# Nanobody variants against a glutaredoxin-like protein

The target is a glutaredoxin-like protein from Bacillota.

Target sequence: MNVQFYSRPNCTLCEDARMMLQLVKEDVELHIEEINIEDNDDIHEKYLLRIPVIESNGVVIQEGRIDYPTLLEAFTS

Starting nanobody, numbered sequentially rather than by an antibody scheme: QLQLVESGGGLVQAGGSLRLSCTASGRTDVMGWFRQGPGKEREFVALINTRKGSTYYADSVKGRFTISRDNAKNTLYLQMNSLKSEDTAVYYCAAFRIDSETGKGYTYWGKGTRVTVSS

Computed backbone of the complex, before any changes:
Amino acid sequence: MNVQFYSRPNCTLCEDARMMLQLVKEDVELHIEEINIEDNDDIHEKYLLRIPVIESNGVVIQEGRIDYPTLLEAFTS
Amino acid sequence: QLQLVESGGGLVQAGGSLRLSCTASGRTDVMGWFRQGPGKEREFVALINTRKGSTYYADSVKGRFTISRDNAKNTLYLQMNSLKSEDTAVYYCAAFRIDSETGKGYTYWGKGTRVTVSS
């Protein structure tokens, strides 16, 4: 499953989300593309107040403070 | 609340070896090592899933560093071999724990242990 993970440096919630994705990868086959929103002005404007954002196939799965049950359900259903 | 205590840092000559340790005060779901070199941002070094034992390494340390864990002692290790001057940094232990009641995860950091690699 291909997943886009929007983040930035110096973001505590982004570190928590990154660790959460690492844990989920043990049970679900994921391809994670991490995107630093600071690398593109349009992406930066879109996601700055929302990060971290976990997205697949153009659909936001979760953003902000990430919880494990929601991720696992999205990735296994 | 989850406390992480690192040890094992020091001064070592290039080509040498060093082993870092980190003891956690409670249950963890992921543990790992990060480092911050002079004038640089903190960067990922290695992670281990504490349940299944799967490991991940930064490309810059693959083949030279080995992360491992003693489950009985709740202690994380980083064996660092073939050390280079570029490995000079403060090494931080990190642990990630999911709160079973809320399902939300939190990352905890140690105070760091300094590693200096001289040539």

All structures and changes in binding described here come from a computational model that evaluates predicted interfaces, and none is measured.

## The target helix from Asp16 to Glu26

The first variant, p.Ser54Thr, ranks lower than the starting design, which serves as the reference until a variant outranks it. Binder Ser54, in the CDR2 loop, hydrogen-bonds to Glu26 on the target helix. Threonine keeps a hydroxyl but adds a methyl group that may crowd it. The variant cannot be placed reliably on the target, so this remains an inference.

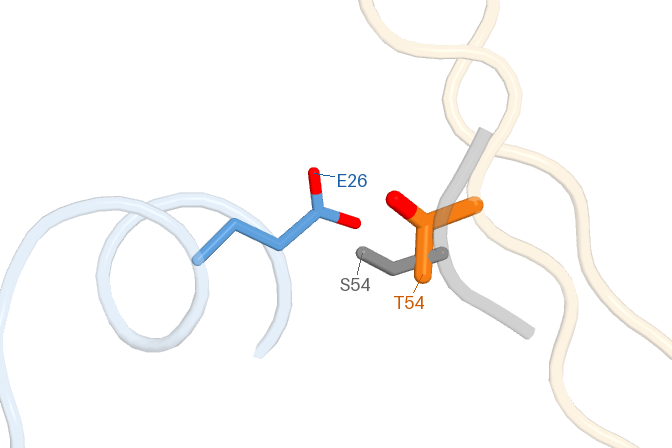
The p.Ser54Thr substitution beside target Glu26, with the old side chain in gray, the new one in orange and the target in blue. The close-ups each come from a single predicted structure, whose polar contacts are dashed; the text goes by what most predictions agree on, which may be fewer bonds.

With p.Thr107Val, the modelled interaction gets weaker. Binder Thr107, in CDR3, hydrogen-bonds to target Asp16 through both backbone and side chain. Valine has almost the same shape but no hydroxyl, which suggests that the polar group matters, although the variant's own contacts are uncertain.

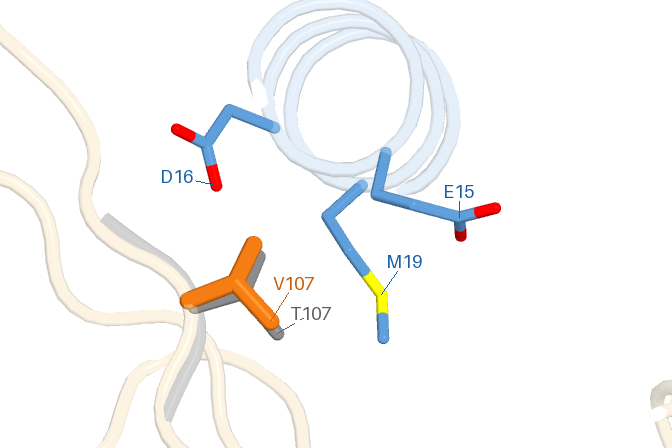
The p.Thr107Val variant laid onto the reference pose, with target Glu15, Asp16 and Met19.

The p.Phe96Thr variant scores below the reference. At the base of CDR3, binder Phe96 rests against target Asp16, Met19 and Met20. Flexible methionine side chains fit well around aromatic rings, and a small, polar threonine probably cannot offer the same surface. No dependable pose emerges to test this.

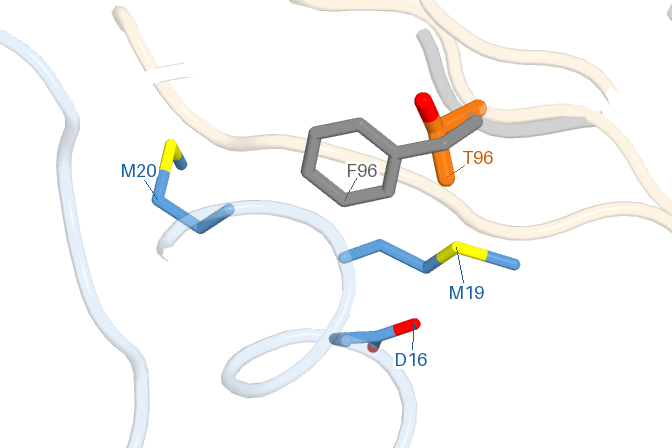
The p.Phe96Thr variant overlaid on the reference pose, near target Asp16, Met19 and Met20.

Back in CDR2, p.Ser54Lys gives a poorer predicted binder. Lysine could in principle replace serine's hydrogen bond to target Glu26 with a salt bridge, yet the model finds no convincing arrangement for the complex. Taken with the threonine result, this suggests that small size matters more here than complementary charge.

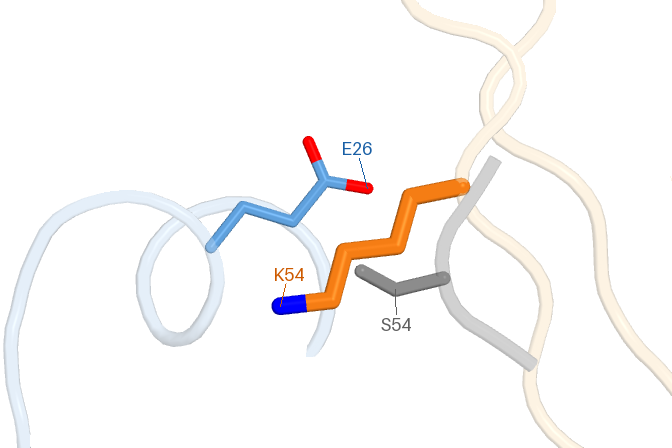
The p.Ser54Lys substitution next to target Glu26.

Next, p.Phe96Ile ranks lower. Isoleucine is hydrophobic, but its branched shape differs from the flat ring that lies against target Met19 and Met20, and the variant's placement is unresolved. Hydrophobicity alone seems insufficient at this position.

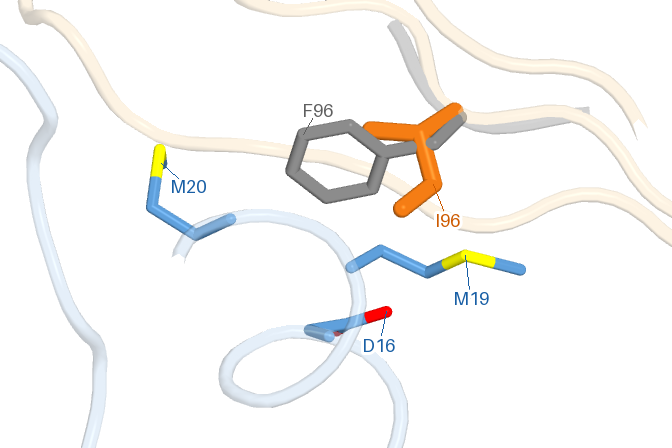
The p.Phe96Ile variant superimposed on the reference pose, with target Asp16, Met19 and Met20.

The p.Asp29Glu variant scores about level with the reference and is not carried forward. Either residue at this CDR1 position touches target Leu23. The charge is unchanged, and the contact apparently tolerates an extra methylene without profiting from it.

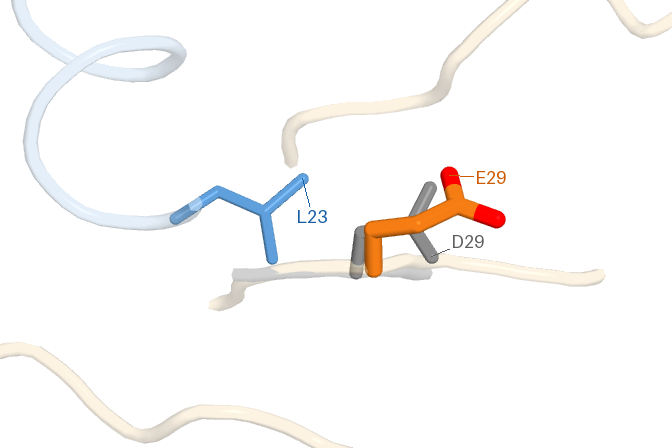
The p.Asp29Glu substitution beside target Leu23.

Introducing p.Thr107Lys weakens the modelled interaction. The threonine that hydrogen-bonds to target Asp16 gives way to a long, positive side chain, and no trustworthy pose results. Since neither valine's shape nor lysine's charge makes up for threonine, a hydroxyl close to the backbone is the likely preference.

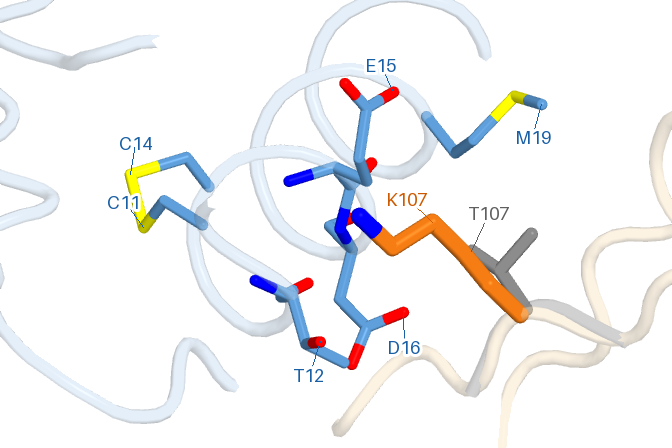
The p.Thr107Lys variant laid onto the reference pose, among target residues including Glu15, Asp16 and Met19.

The framework substitution p.Leu47Phe scores below the reference. Binder Leu47 sits against target Met19 and Gln22, where a rigid phenyl ring may be too bulky, though the variant's geometry is too uncertain to show a clash. The starting design remains the reference.

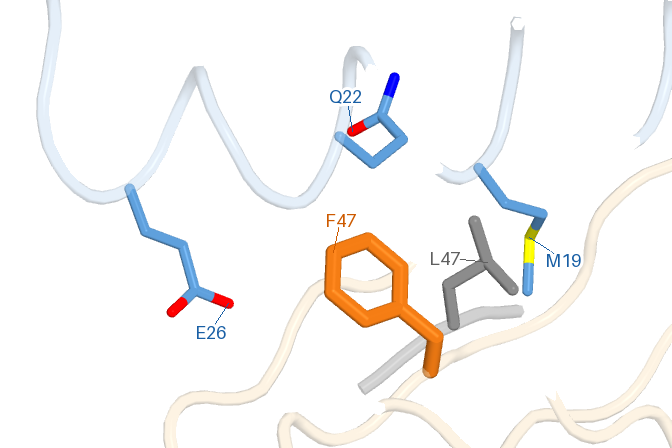
The p.Leu47Phe substitution with target Met19, Gln22 and Glu26.

## CDR3 and the target loop around Ile66

The p.Lys104Tyr variant ranks higher and becomes the reference. Binder Lys104 lies against Arg65 and Asp67 in a target loop. Tyrosine keeps those contacts and also reaches Ile66 between them. Its broad ring plausibly covers the loop better, and removing a positive charge near Arg65 may help as well.

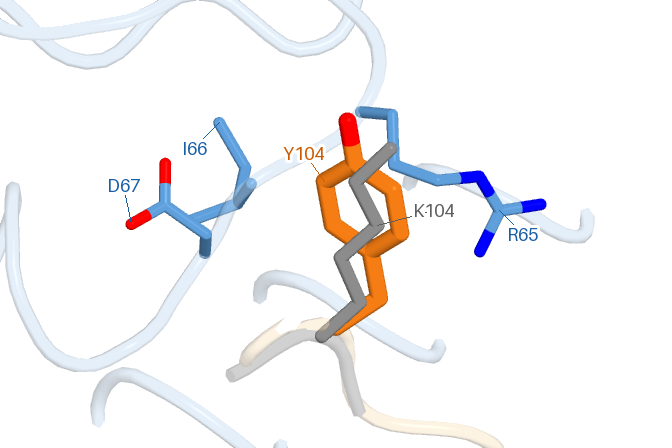
The p.Lys104Tyr substitution alongside target Arg65, Ile66 and Asp67.

At the same position, p.Tyr104Asp makes a far poorer predicted binder. The ring that spans target Arg65 to Asp67 is gone, and the complex no longer has a well-defined pose. Aspartate offers little packing surface and may be repelled by target Asp67, whatever its attraction to Arg65. Tyr104 stays in the binder.

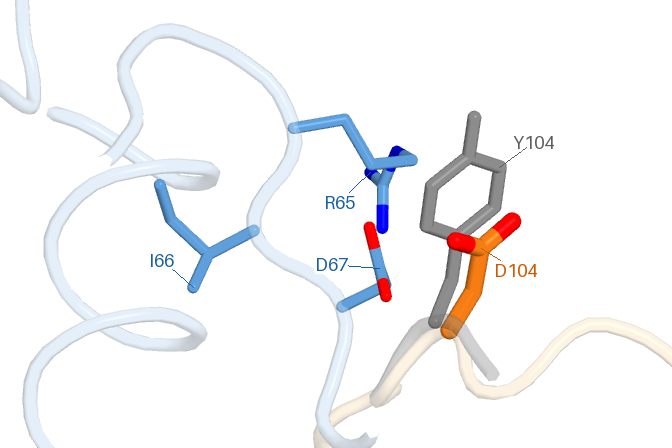
The p.Tyr104Asp substitution with target Arg65, Ile66 and Asp67.

With p.Ser100Tyr, the modelled interaction gets stronger, and this substitution joins Tyr104 in the reference. Neither serine nor tyrosine at this CDR3 position makes a persistent contact with the target, so the contacts do not explain the gain. An effect on the loop's own conformation is one possibility.

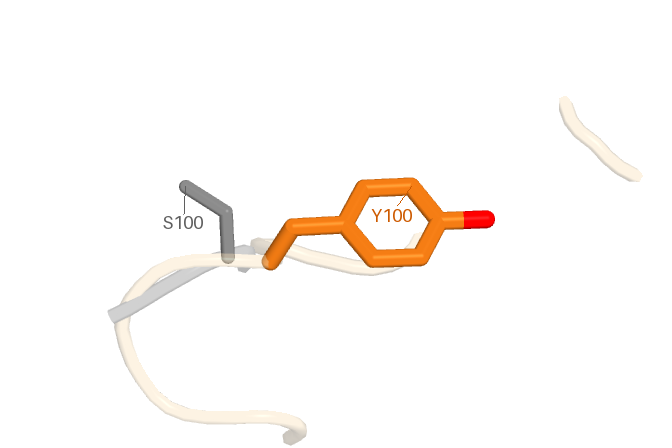
The p.Ser100Tyr substitution, with no target residue near enough to be drawn.

The p.Phe96Leu variant scores far below this reference. Leucine still meets target Met19 and Met20 but loses the contact that phenylalanine makes with Asp16. The smaller side chain appears to fill only part of the space that the ring occupies on the helix.

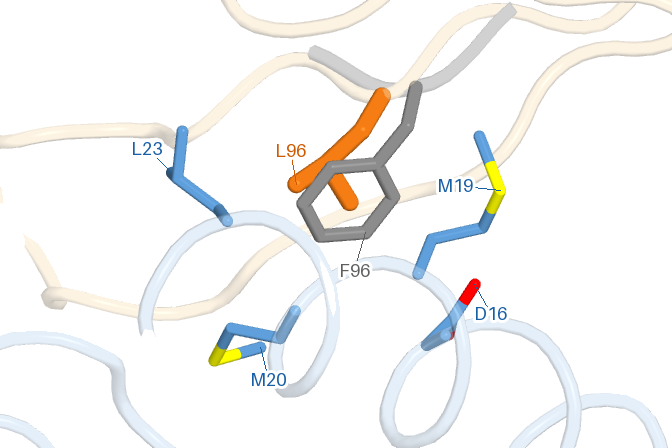
The p.Phe96Leu substitution amid target Asp16, Met19, Met20 and Leu23.

## The helix surface around Gln22

Just past CDR2, p.Tyr56Thr gives a better predicted binder and is carried forward with Tyr100 and Tyr104. Binder Tyr56 only grazes target Gln22, Lys25 and Glu26, whereas threonine hydrogen-bonds to Gln22 and Lys25. Target Gln22 also gains packing from binder Val30, and binder Asn49 now hydrogen-bonds to its backbone and side chain. A salt bridge between binder Arg42 and target Glu15 is lost. The shorter residue probably lets this part of the nanobody settle closer to the helix, and the new contacts seem to outweigh that loss.

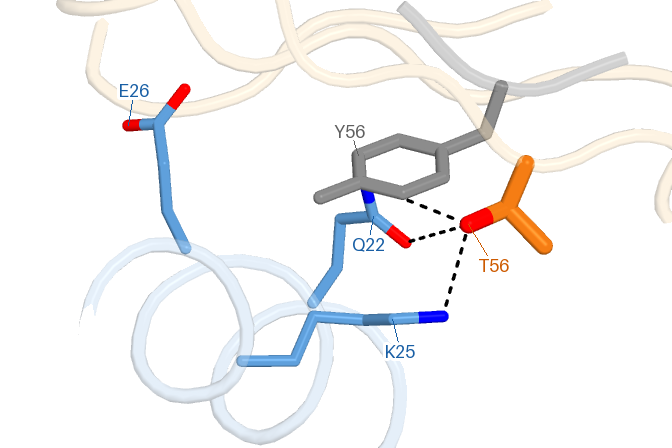
The p.Tyr56Thr substitution facing target Gln22, Lys25 and Glu26.

Repeated in the Thr56 background, p.Phe96Leu again ranks far lower. Leucine keeps target Met19 and Met20 and gives up Asp16, as before. This time binder Asp29 also parts from target Leu23, while target Gln22 loses its packing with binder Val30 and its backbone hydrogen bond with binder Asn49. The ring may therefore help seat the neighbouring loops too.

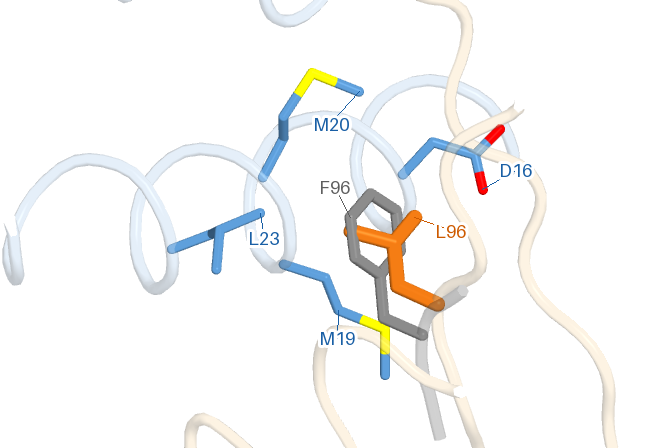
The p.Phe96Leu substitution in the Thr56 background, with target Asp16, Met19, Met20 and Leu23.

The modelled interaction weakens with p.Gly53Arg. Binder Gly53 makes a backbone hydrogen bond to target Glu26, while arginine finds no lasting partner on the target despite its positive charge. Packing also disappears between binder Val30, Phe34 and Glu41 and target Gln22, Met19 and Pro9, respectively. Glycine can adopt backbone angles that other residues resist, and CDR2 may need that freedom to cradle the glutamate.

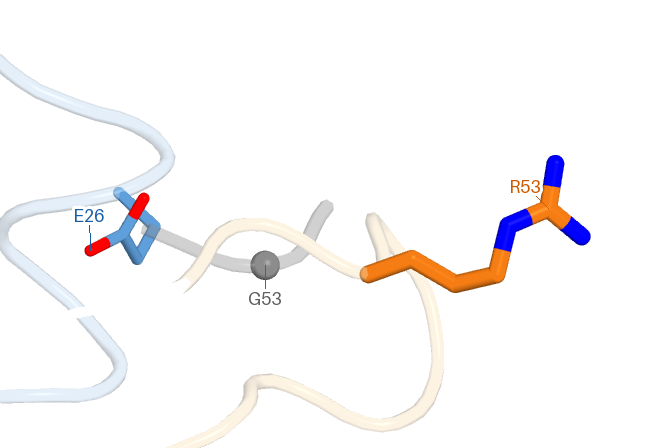
The p.Gly53Arg substitution near target Glu26.

## Tyr68 and the nonpolar face of the target

The p.Gly103Leu variant scores below the reference. The main-chain hydrogen bond between this CDR3 residue and target Tyr68 survives, leucine adds a contact with target Pro69, and binder Phe34 gains one with target Glu15. These contacts do not account for the decline. Replacing glycine may strain the loop, and a variant can evidently touch more of the target without ranking higher.

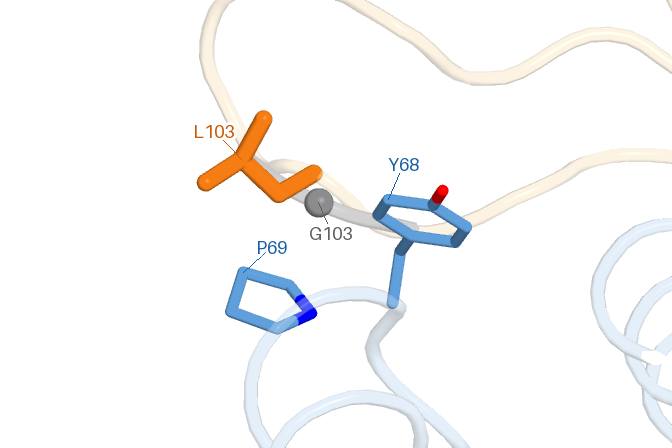
The p.Gly103Leu substitution beside target Tyr68 and Pro69.

In the framework, p.Leu47Glu makes the modelled interaction much weaker. In the current reference, binder Leu47 nestles against target Arg18, Met19 and Gln22, of which glutamate retains only Gln22. Binder Val30, Phe34 and Glu41 lose their respective contacts with target Gln22, Met19 and Pro9, although binder Lys52 gains a hydrogen bond to the backbone of target Glu26. Placing a carboxylate against methionine is probably costly, because it must shed water without finding a polar partner. Together with the phenylalanine variant, this points to a medium-sized nonpolar residue here.

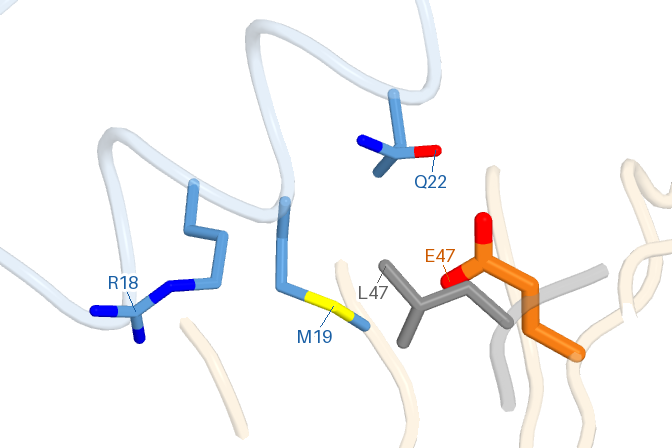
The p.Leu47Glu substitution with target Arg18, Met19 and Gln22.

A far poorer predicted binder results from p.Phe96Tyr. Tyrosine touches target Asp16, Met19 and Met20 just as phenylalanine does, so the visible differences lie elsewhere. Binder Ile98 loses contact with target Met20, and the salt bridge from binder Lys52 to target Asp27 disappears, while another forms between binder Arg51 and target Glu26. The added hydroxyl may be hard to accommodate in a snug, largely nonpolar site, shifting the binder on the helix.

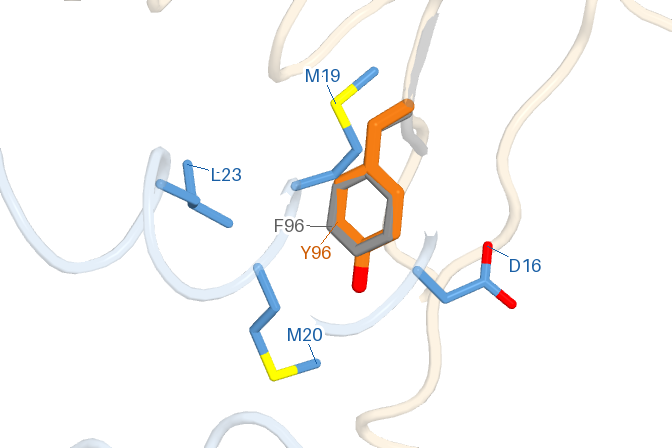
The p.Phe96Tyr substitution among target Asp16, Met19, Met20 and Leu23.

The p.Ile98Val variant ranks about the same as the reference, which keeps isoleucine. Binder Ile98 contacts target Met20 and Leu23, and the shorter valine reaches only Met20. The contact from this position to Leu23 seems to contribute little.

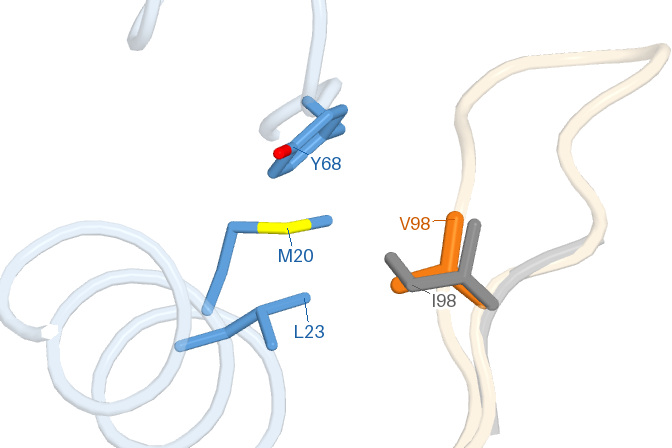
The p.Ile98Val substitution with target Met20, Leu23 and Tyr68.

## The interface as a whole

The highest-ranked design combines p.Tyr56Thr, p.Ser100Tyr and p.Lys104Tyr. It scores far above the starting nanobody, and its interface is predicted with confidence.

Final sequence: QLQLVESGGGLVQAGGSLRLSCTASGRTDVMGWFRQGPGKEREFVALINTRKGSTTYADSVKGRFTISRDNAKNTLYLQMNSLKSEDTAVYYCAAFRIDYETGYGYTYWGKGTRVTVSS

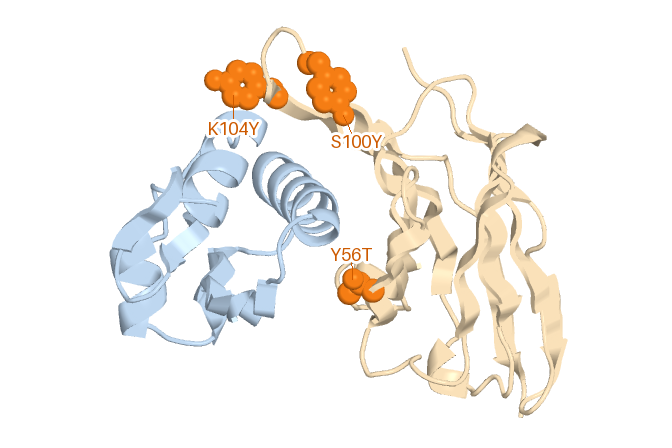
The whole final complex, with the target in pale blue, the binder in pale orange and the side chains that differ from the start as orange spheres.

The predictions favor a binder that covers target Met19, Met20 and Leu23 with closely fitted nonpolar side chains. Phenylalanine at binder position 96 outranks every alternative tried, and leucine at 47 is preferred to a larger ring or an acid. Positions 29 and 98 tolerate the conservative changes tested.

Around that core, the predictions favor small hydrogen-bonding residues on the binder: Thr107 for target Asp16, Thr56 for target Gln22 and Lys25, and Ser54 for target Glu26. They also favor glycine at 53 and 103, where the binder's backbone makes the bond, and tyrosine at 104 across the target loop from Arg65 to Asp67. Tyrosine at 100 is preferred for reasons the contacts leave open.

The changes to avoid, by these predictions, are replacing the Phe96 ring or adding a hydroxyl to it, putting an acid at 47 or 104, and introducing long positive side chains at 53, 54 or 107 merely because a target carboxylate lies nearby.